# Editing a nanobody against a YlxR domain-containing protein

The target is a YlxR domain-containing protein from the Terrabacteria group.

Target sequence: MGIRTCVACRQEAGKGTLVRVVRDPSGRAAIDPGGHARGRGAYLHRDPSCIEIARKKKALERALKAVVSPEVWVQLGV

Starting nanobody, numbered sequentially along the chain: EVQLVESGGGLVQPGGSLRLSCTASGMIFILYTTGWYRQAPGNQRELAATINTRGTIYYADSVKGRFTISRDKNTVYLQMNSLKPEDTAVYYCHLIDLRGSEPARFYWGQGTQVTVSS

Modelled complex:
């Protein structure tokens, strides 16, 4: 039970209200629904407004220094 | 508890077609992002097709134009046309639960084998 900051709105929230996205070994972003994947993670509210902000501002790309392919956004509901 | 069950796999000749189905007990598929991953021998599991709650669809480049994902209330389908030997893999149905205050979850079926061979 931890506190993380949403990369879109920059507000703190409990980890259970956020979805974790991780940089995989190939340098690509993947969602990590269980929160157990090894590696650098970024956190994002599941709310459509935060997801759209993150997509438009490239917040995941910056936070993870990773390629974020279109399927990640589809999986997040965009 | 969610259980995903795939069916429709089999052996087919190149150029043939198969239709995969995946059912989920206790779930309404249109409320979740769902789709199909596949894993060929010696390879990592890869996303082939997915459809989200808004109806937005993604296809991997390797299957675009040949595969069609669709769904109804209790079932997600993958229509696979113009099959190639390279499509040989175990196909896994998946569902992503991003709802509520609980940690998000992936759910997986046990897989169905598709073999494309002359």

All structures here are computed rather than measured, so every effect on binding is a prediction.

## The CDR loops and the target's two ends

Round 1 applies T33L/N52D/I96A/G100S to the starting design, our initial reference. Binder T33 and I96 lie against target Q75, with T33 also hydrogen bonding to its backbone. Binder N52 hydrogen bonds to the backbone of target V74 and V78, and the G100 backbone to target R46. The modelled interface deteriorates sharply, and the edits are dropped. No reliable pose emerges. Aspartate cannot donate hydrogen bonds as asparagine does, and leucine lacks threonine's hydroxyl, but no single edit can be blamed.

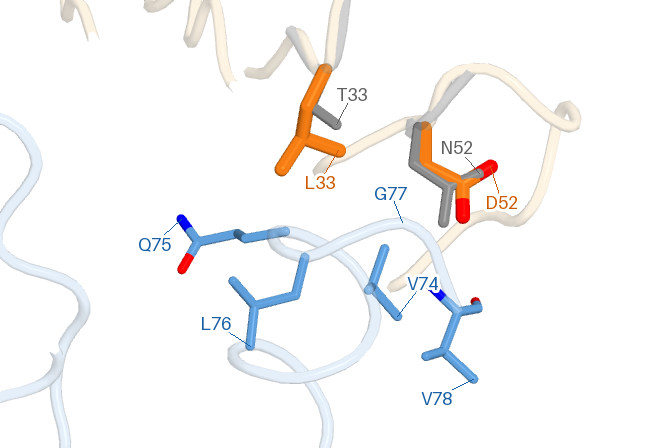
N52D and T33L laid onto the earlier pose near target V74, Q75 and V78, with old side chains gray, new ones orange and target residues blue. Only one of the repeated predictions is pictured each time, with dashes for its possible hydrogen bonds; the discussion ignores those that don't recur across predictions.

Round 2 tests F106N in CDR3, where the phenylalanine rests on P33 in a target loop. Predicted binding is stronger, making this the reference. The asparagine still meets target P33, and binder I96 now reaches it too. A smaller, polar side chain may let CDR3 settle more comfortably around the proline.

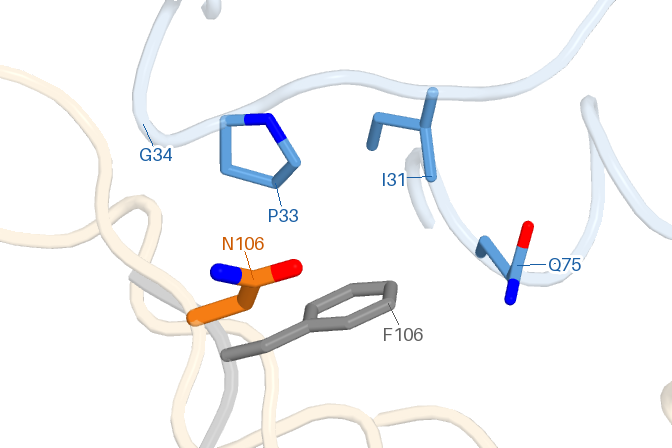
F106N with target I31, P33, G34 and Q75.

Round 3 combines R54N/P103L. Binder R54 in CDR2 grazes target G77, while P103 in CDR3 only brushes target G16 and R46. The pair is predicted to be strongly deleterious and is discarded. The complex has no dependable pose, which such faint contacts do not explain. Proline restricts the backbone, so one possibility is that P103 holds CDR3 in shape.

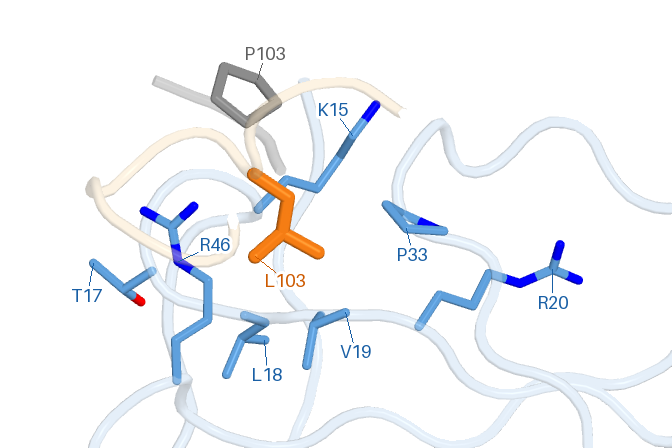
P103L laid onto the earlier pose near target T17, V19, P33 and R46.

Round 4 makes S101D/N106Q in CDR3. The serine lightly contacts target G16 and R46, and the asparagine sits against target P33. The modelled interface improves, and both edits enter the reference. Binder Q106 stays on the proline, while D101 has no lasting target contact. The longer amide might fit better, or the aspartate might complement the target's positive charge from a distance. The contacts do not settle it.

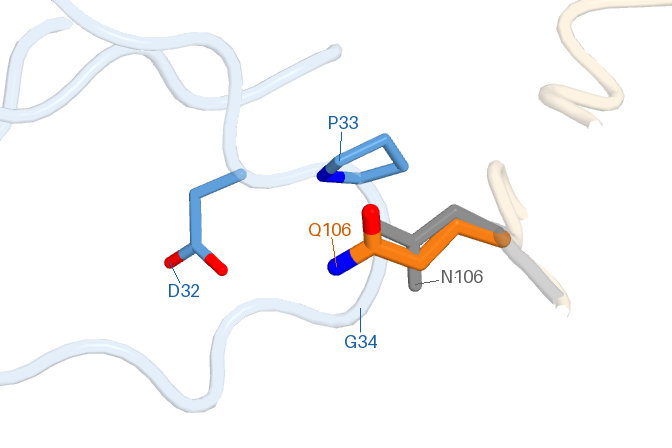
N106Q beside target D32, P33 and G34.

## CDR2 near target V74 and CDR3 near target R46

Round 5 tries Y32S/T56R/D101S/Q106F. Binder Y32 and D101 have no persistent partner, T56 leans on target V74, and Q106 on target P33. Predicted binding is much weaker, so the reference stands. The new arginine only skims target V74 and V78. Binder T33 gains a hydrogen bond to the backbone of target Q75, but I96 loses target I31. Restoring F106 is a plausible cause given round 2, though it is not isolated here.

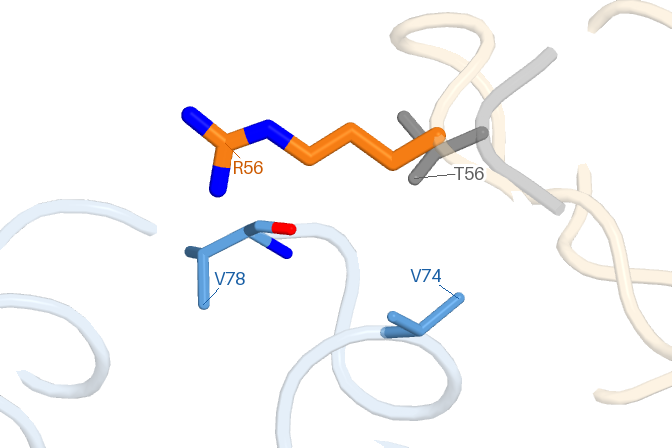
T56R near target V74 and V78.

Round 6 pairs T56K/E102G. Binder T56 contacts target V74, and E102 hydrogen bonds to target R46 through its backbone. This combination is predicted to be beneficial and becomes the reference. The lysine merely grazes target V74 and V78, while the glycine keeps the bond to R46. That bond needs no glutamate side chain, and glycine may let the loop turn more easily, although either edit could supply the gain.

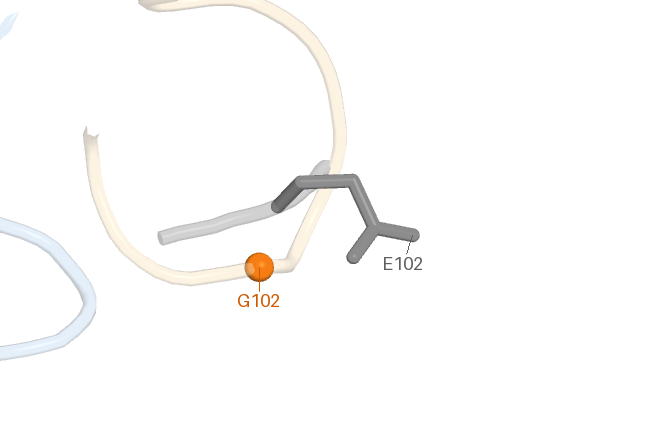
E102G, with no target residue close enough to be drawn.

Round 7 is A104V alone, at a CDR3 alanine that touches target P33. The modelled interface deteriorates, and alanine stays. Yet the valine reaches target V19, P33 and R46, the binder G100 backbone bonds to R46, and G102 forms a backbone-to-backbone hydrogen bond with target G16. These additions do not explain the decline. Perhaps the branched side chain strains the loop in this particular sequence.

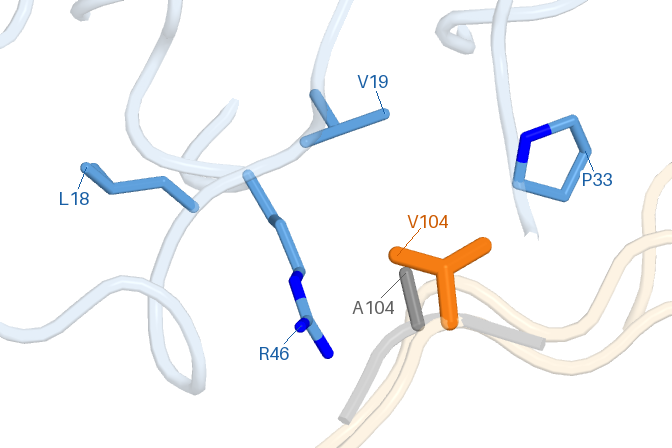
A104V among target L18, V19, P33 and R46.

## CDR1 at target Q75 and CDR3 at target P33

Round 8 introduces Y32V/T33V in CDR1. The tyrosine has no regular target contact, and the threonine lies against Q75 in a target helix. The edits are predicted to be neutral and are not kept. Binder V32 remains unengaged, V33 still meets Q75, and I96 picks up target P33. Valine is close to threonine in shape, which probably preserves the fit.

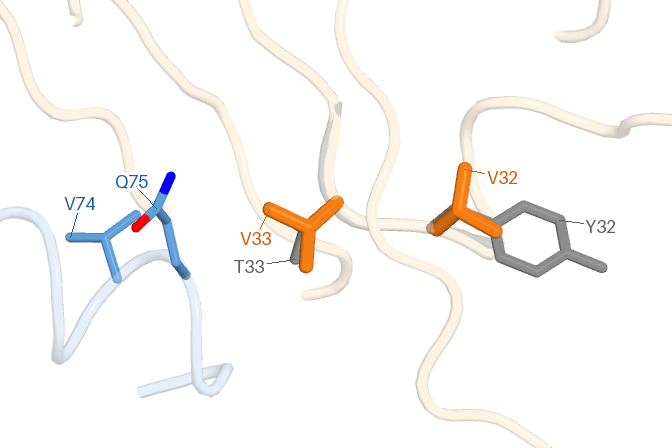
T33V and Y32V with target V74 and Q75.

Round 9 brings L98E/P103T/R105V/Q106Y to CDR3. Binder L98 nestles against target V19 and L76, and P103 brushes target G16 and R46. Binder R105 grazes target P33, where Q106 rests. Predicted binding becomes far weaker, and the reference is unchanged. No trustworthy pose is found. Putting a charge against two hydrophobic side chains is a likely cost, but the lost proline and the aromatic ring at 106 are also suspects.

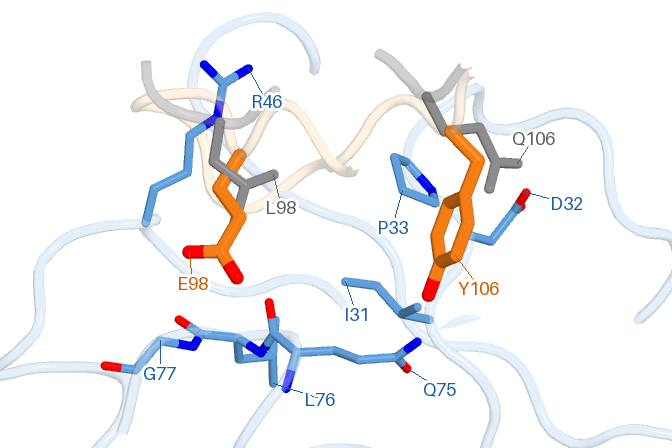
L98E and Q106Y laid onto the earlier pose near target P33, R46, Q75 and L76.

Round 10 tests A104W, again replacing the alanine on target P33. This edit is predicted to be highly deleterious and is rejected. The tryptophan spreads over target V19, I31, D32, P33 and R46, but binder L98 loses V19 and binder Y58 loses target P70. The large ring seems to make room by shifting the rest of the nanobody, so a broader local contact can cost packing elsewhere.

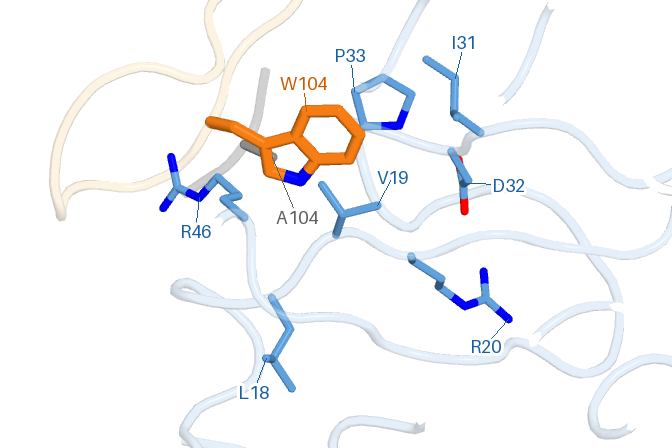
A104W among target V19, I31, D32, P33 and R46.

Round 11 makes G102R, where the binder's glycine backbone bonds to target R46. Predicted binding is essentially unchanged, and glycine remains in the reference. The arginine retains the bond, the binder R99 backbone also bonds to R46, and A104 comes against that same target residue. Glutamate, glycine and arginine all support the bond from position 102, suggesting that backbone placement matters more here than charge.

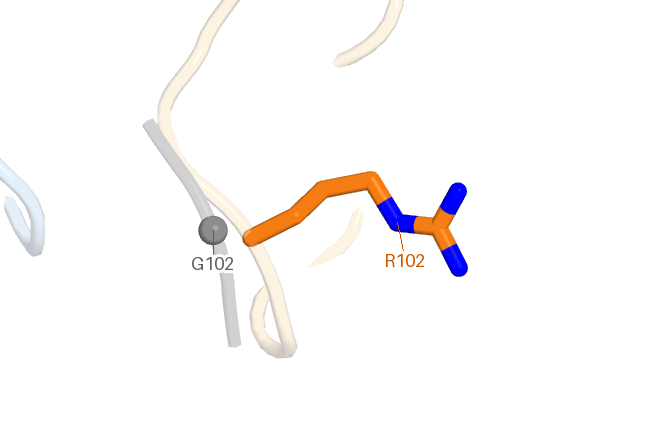
G102R, with no target residue near enough to appear.

Round 12 applies T33L/R99Y/G100N/A104G. Binder T33 contacts target Q75, R99 and G100 lightly touch target R46, and A104 meets target P33. The modelled interface deteriorates badly, so none is retained. Binder L33 still meets Q75 and Y99 still grazes R46, while N100 disengages and G104 bonds backbone to backbone with target G34. Elsewhere, binder R54, K56 and I96 gain contacts with target G77, V78 and P33, respectively. However, binder T50 loses target V74 and I96 loses Q75, hinting that the new contacts come at the expense of the grip on that helix.

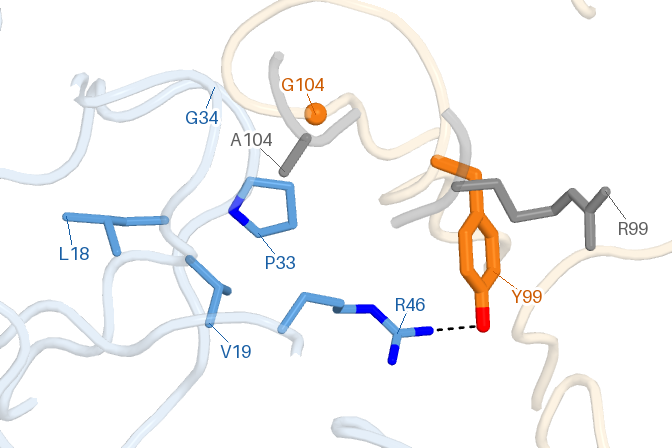
A104G and R99Y near target V19, P33, G34 and R46.

## The target's C-terminal helix and its neighboring strands

Round 13 combines Y58E/L98W. Binder Y58 in CDR2 covers P70, E71 and V74 on the target helix, and L98 contacts target V19 and L76. Predicted binding is far weaker, and both edits are dropped. The model offers no credible pose. Glutamate would remove a broad ring and put negative charge beside target E71, while tryptophan may overfill the leucine's space. Either could be responsible.

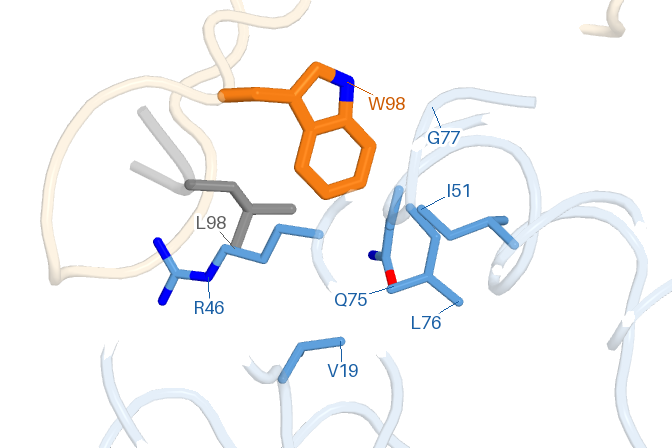
L98W near target V19, R46, I51 and L76.

Round 14 pairs T33V/Q106F, whose original side chains rest on target Q75 and P33, respectively. The result is predicted to be strongly deleterious, leaving the reference in place. Both replacements keep their partners, but binder I96 loses target I31 and L98 loses target V19. Since T33V was tolerated alongside Y32V, phenylalanine is the likelier cause. The I31 contact also vanished with F106 in round 5, suggesting that the ring pushes CDR3 off the target's strands.

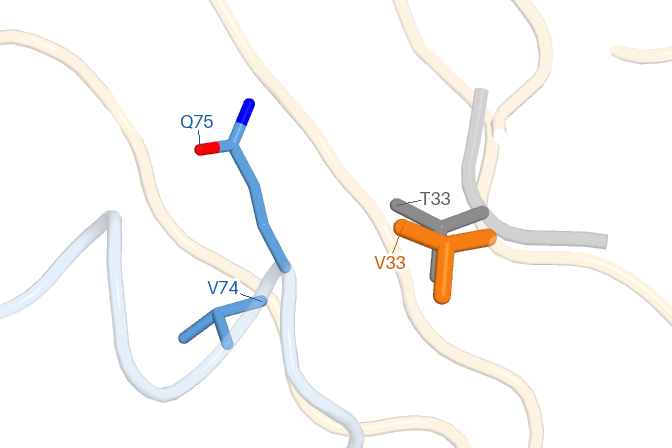
T33V beside target V74 and Q75.

Round 15 tries Y58K/G100D/G102E/R105F. Binder Y58 lies across target P70, E71 and V74. G100 grazes target R46, the G102 backbone bonds to it, and R105 brushes target P33. The modelled interface deteriorates severely, and the set is discarded. There is no reliable pose to inspect. Lysine could in principle complement target E71, but it lacks tyrosine's flat surface, and the CDR3 edits cloud the interpretation.

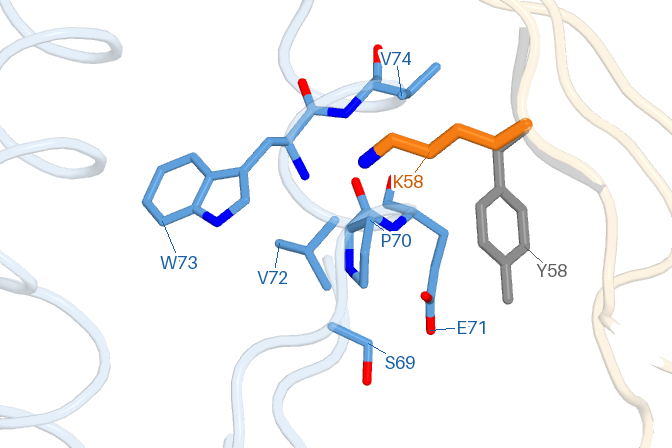
Y58K laid onto the earlier pose near target P70, E71 and V74.

Round 16 makes Y32V/T53S/I96L/A104V. Binder Y32 and T53 have no consistent target contact, I96 touches target I31 and Q75, and A104 touches target P33. The modelled interface improves, and this variant becomes the reference. Binder V32 and S53 stay unengaged, L96 spans target I31, P33 and Q75, and V104 reaches target V19 as well as P33. New hydrogen bonds join binder T33 to the target Q75 backbone, the G100 backbone to target R46, and the G102 backbone to that of target G16.

A104V alone was predicted to be deleterious, so its effect apparently depends on its companions. Leucine branches farther from the backbone than isoleucine and may accommodate the valine better, but nothing isolates that pairing.

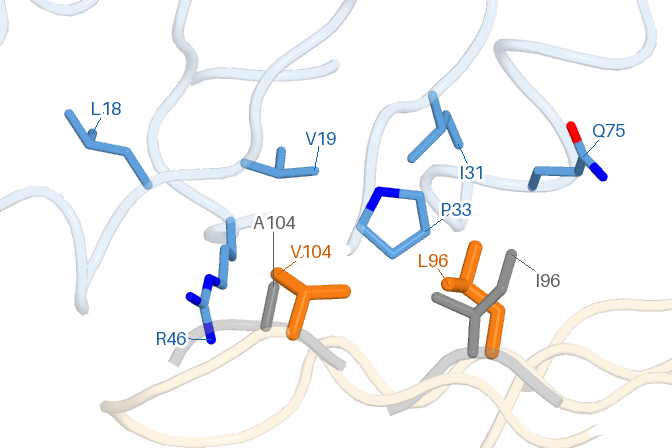
A104V and I96L among target V19, I31, P33, R46 and Q75.

Round 17 applies Y58S/L96I/L98F/P103F. Binder Y58 contacts target E71 and V74, L96 spans target I31, P33 and Q75, L98 meets target V19 and L76, and P103 skims target R46. Predicted binding is much weaker, so the reference holds. No convincing pose results. Serine would leave the helix less covered, while the phenylalanines could crowd or reshape CDR3, though these effects cannot be separated.

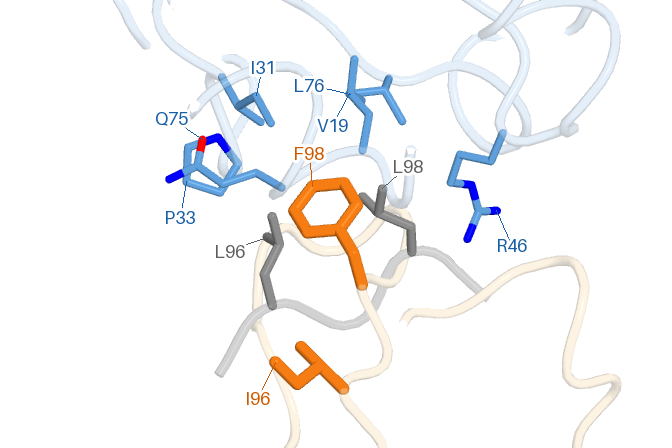
L98F and L96I laid onto the earlier pose near target V19, I31, P33 and L76.

Round 18 tests Y58E/G100Y. Binder Y58 rests on target E71 and V74, and the G100 backbone bonds to target R46. The pair is predicted to be highly deleterious and is not adopted. Binder E58 touches target P70, E71 and V74, and Y100 keeps the backbone bond, so the contacts alone do not explain the drop. Repulsion from target E71 or the loss of glycine's flexibility could contribute.

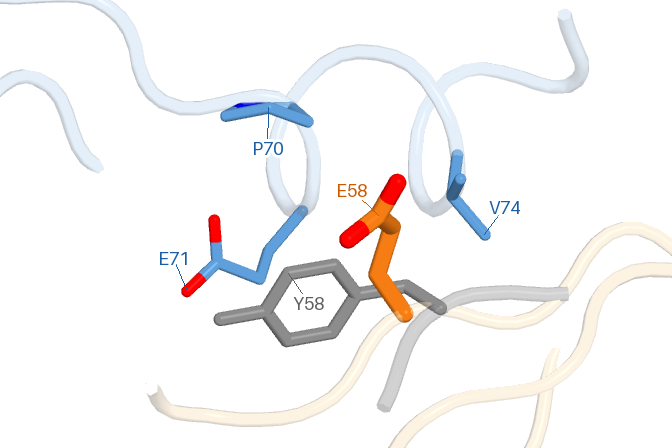
Y58E against target P70, E71 and V74.

## The whole interface

The best design is the round 16 reference, carrying Y32V/T53S/T56K/I96L/S101D/E102G/A104V/F106Q relative to the start. Its interface is modelled with confidence, and predicted binding is far stronger than for the starting nanobody.

Final sequence: EVQLVESGGGLVQPGGSLRLSCTASGMIFILVTTGWYRQAPGNQRELAATINSRGKIYYADSVKGRFTISRDKNTVYLQMNSLKPEDTAVYYCHLLDLRGDGPVRQYWGQGTQVTVSS

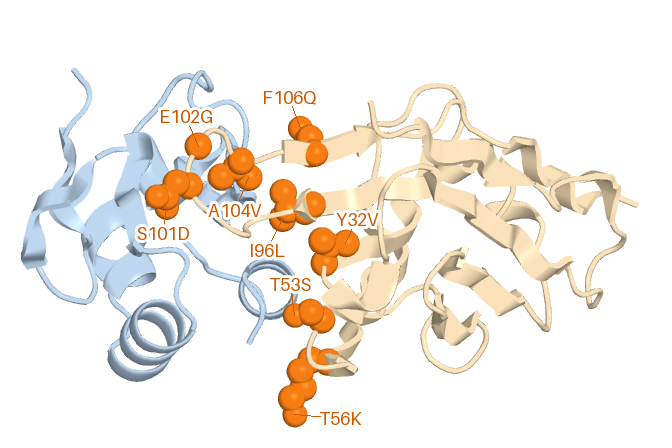
The final complex, with the target pale blue, the binder pale orange and side chains that differ from the start as orange spheres.

At the target's C-terminal end, the predictions favor flat packing combined with small hydrogen-bonding side chains. Binder Y58 covers target E71 and V74, flanked by framework L47 on E71 and by T50 on V74. Binder N52 bonds to the backbone of target V74 and V78, while T33 and framework Y37 bond to target Q75. Position 33 also appears to tolerate valine.

Across target V19, I31, P33 and L76, the predictions favor moderately sized aliphatic residues: binder L96, L98 and V104, with the valine helpful only as part of a combination. Position 106 does better with an amide than with phenylalanine. Target G16 and R46 are held by the CDR3 backbone at G100 and G102, and position 102 also accepts arginine.

The clearest things to avoid are tryptophan at 104 and phenylalanine at 106. Every variant replacing binder N52, Y58, L98, G100 or P103 is also predicted to bind far more weakly, although each carried other edits, so keeping those residues is prudent rather than proven necessary. Overall, the predictions favor side chains that fit around target P33 without loosening the hold on the neighboring strands and helix.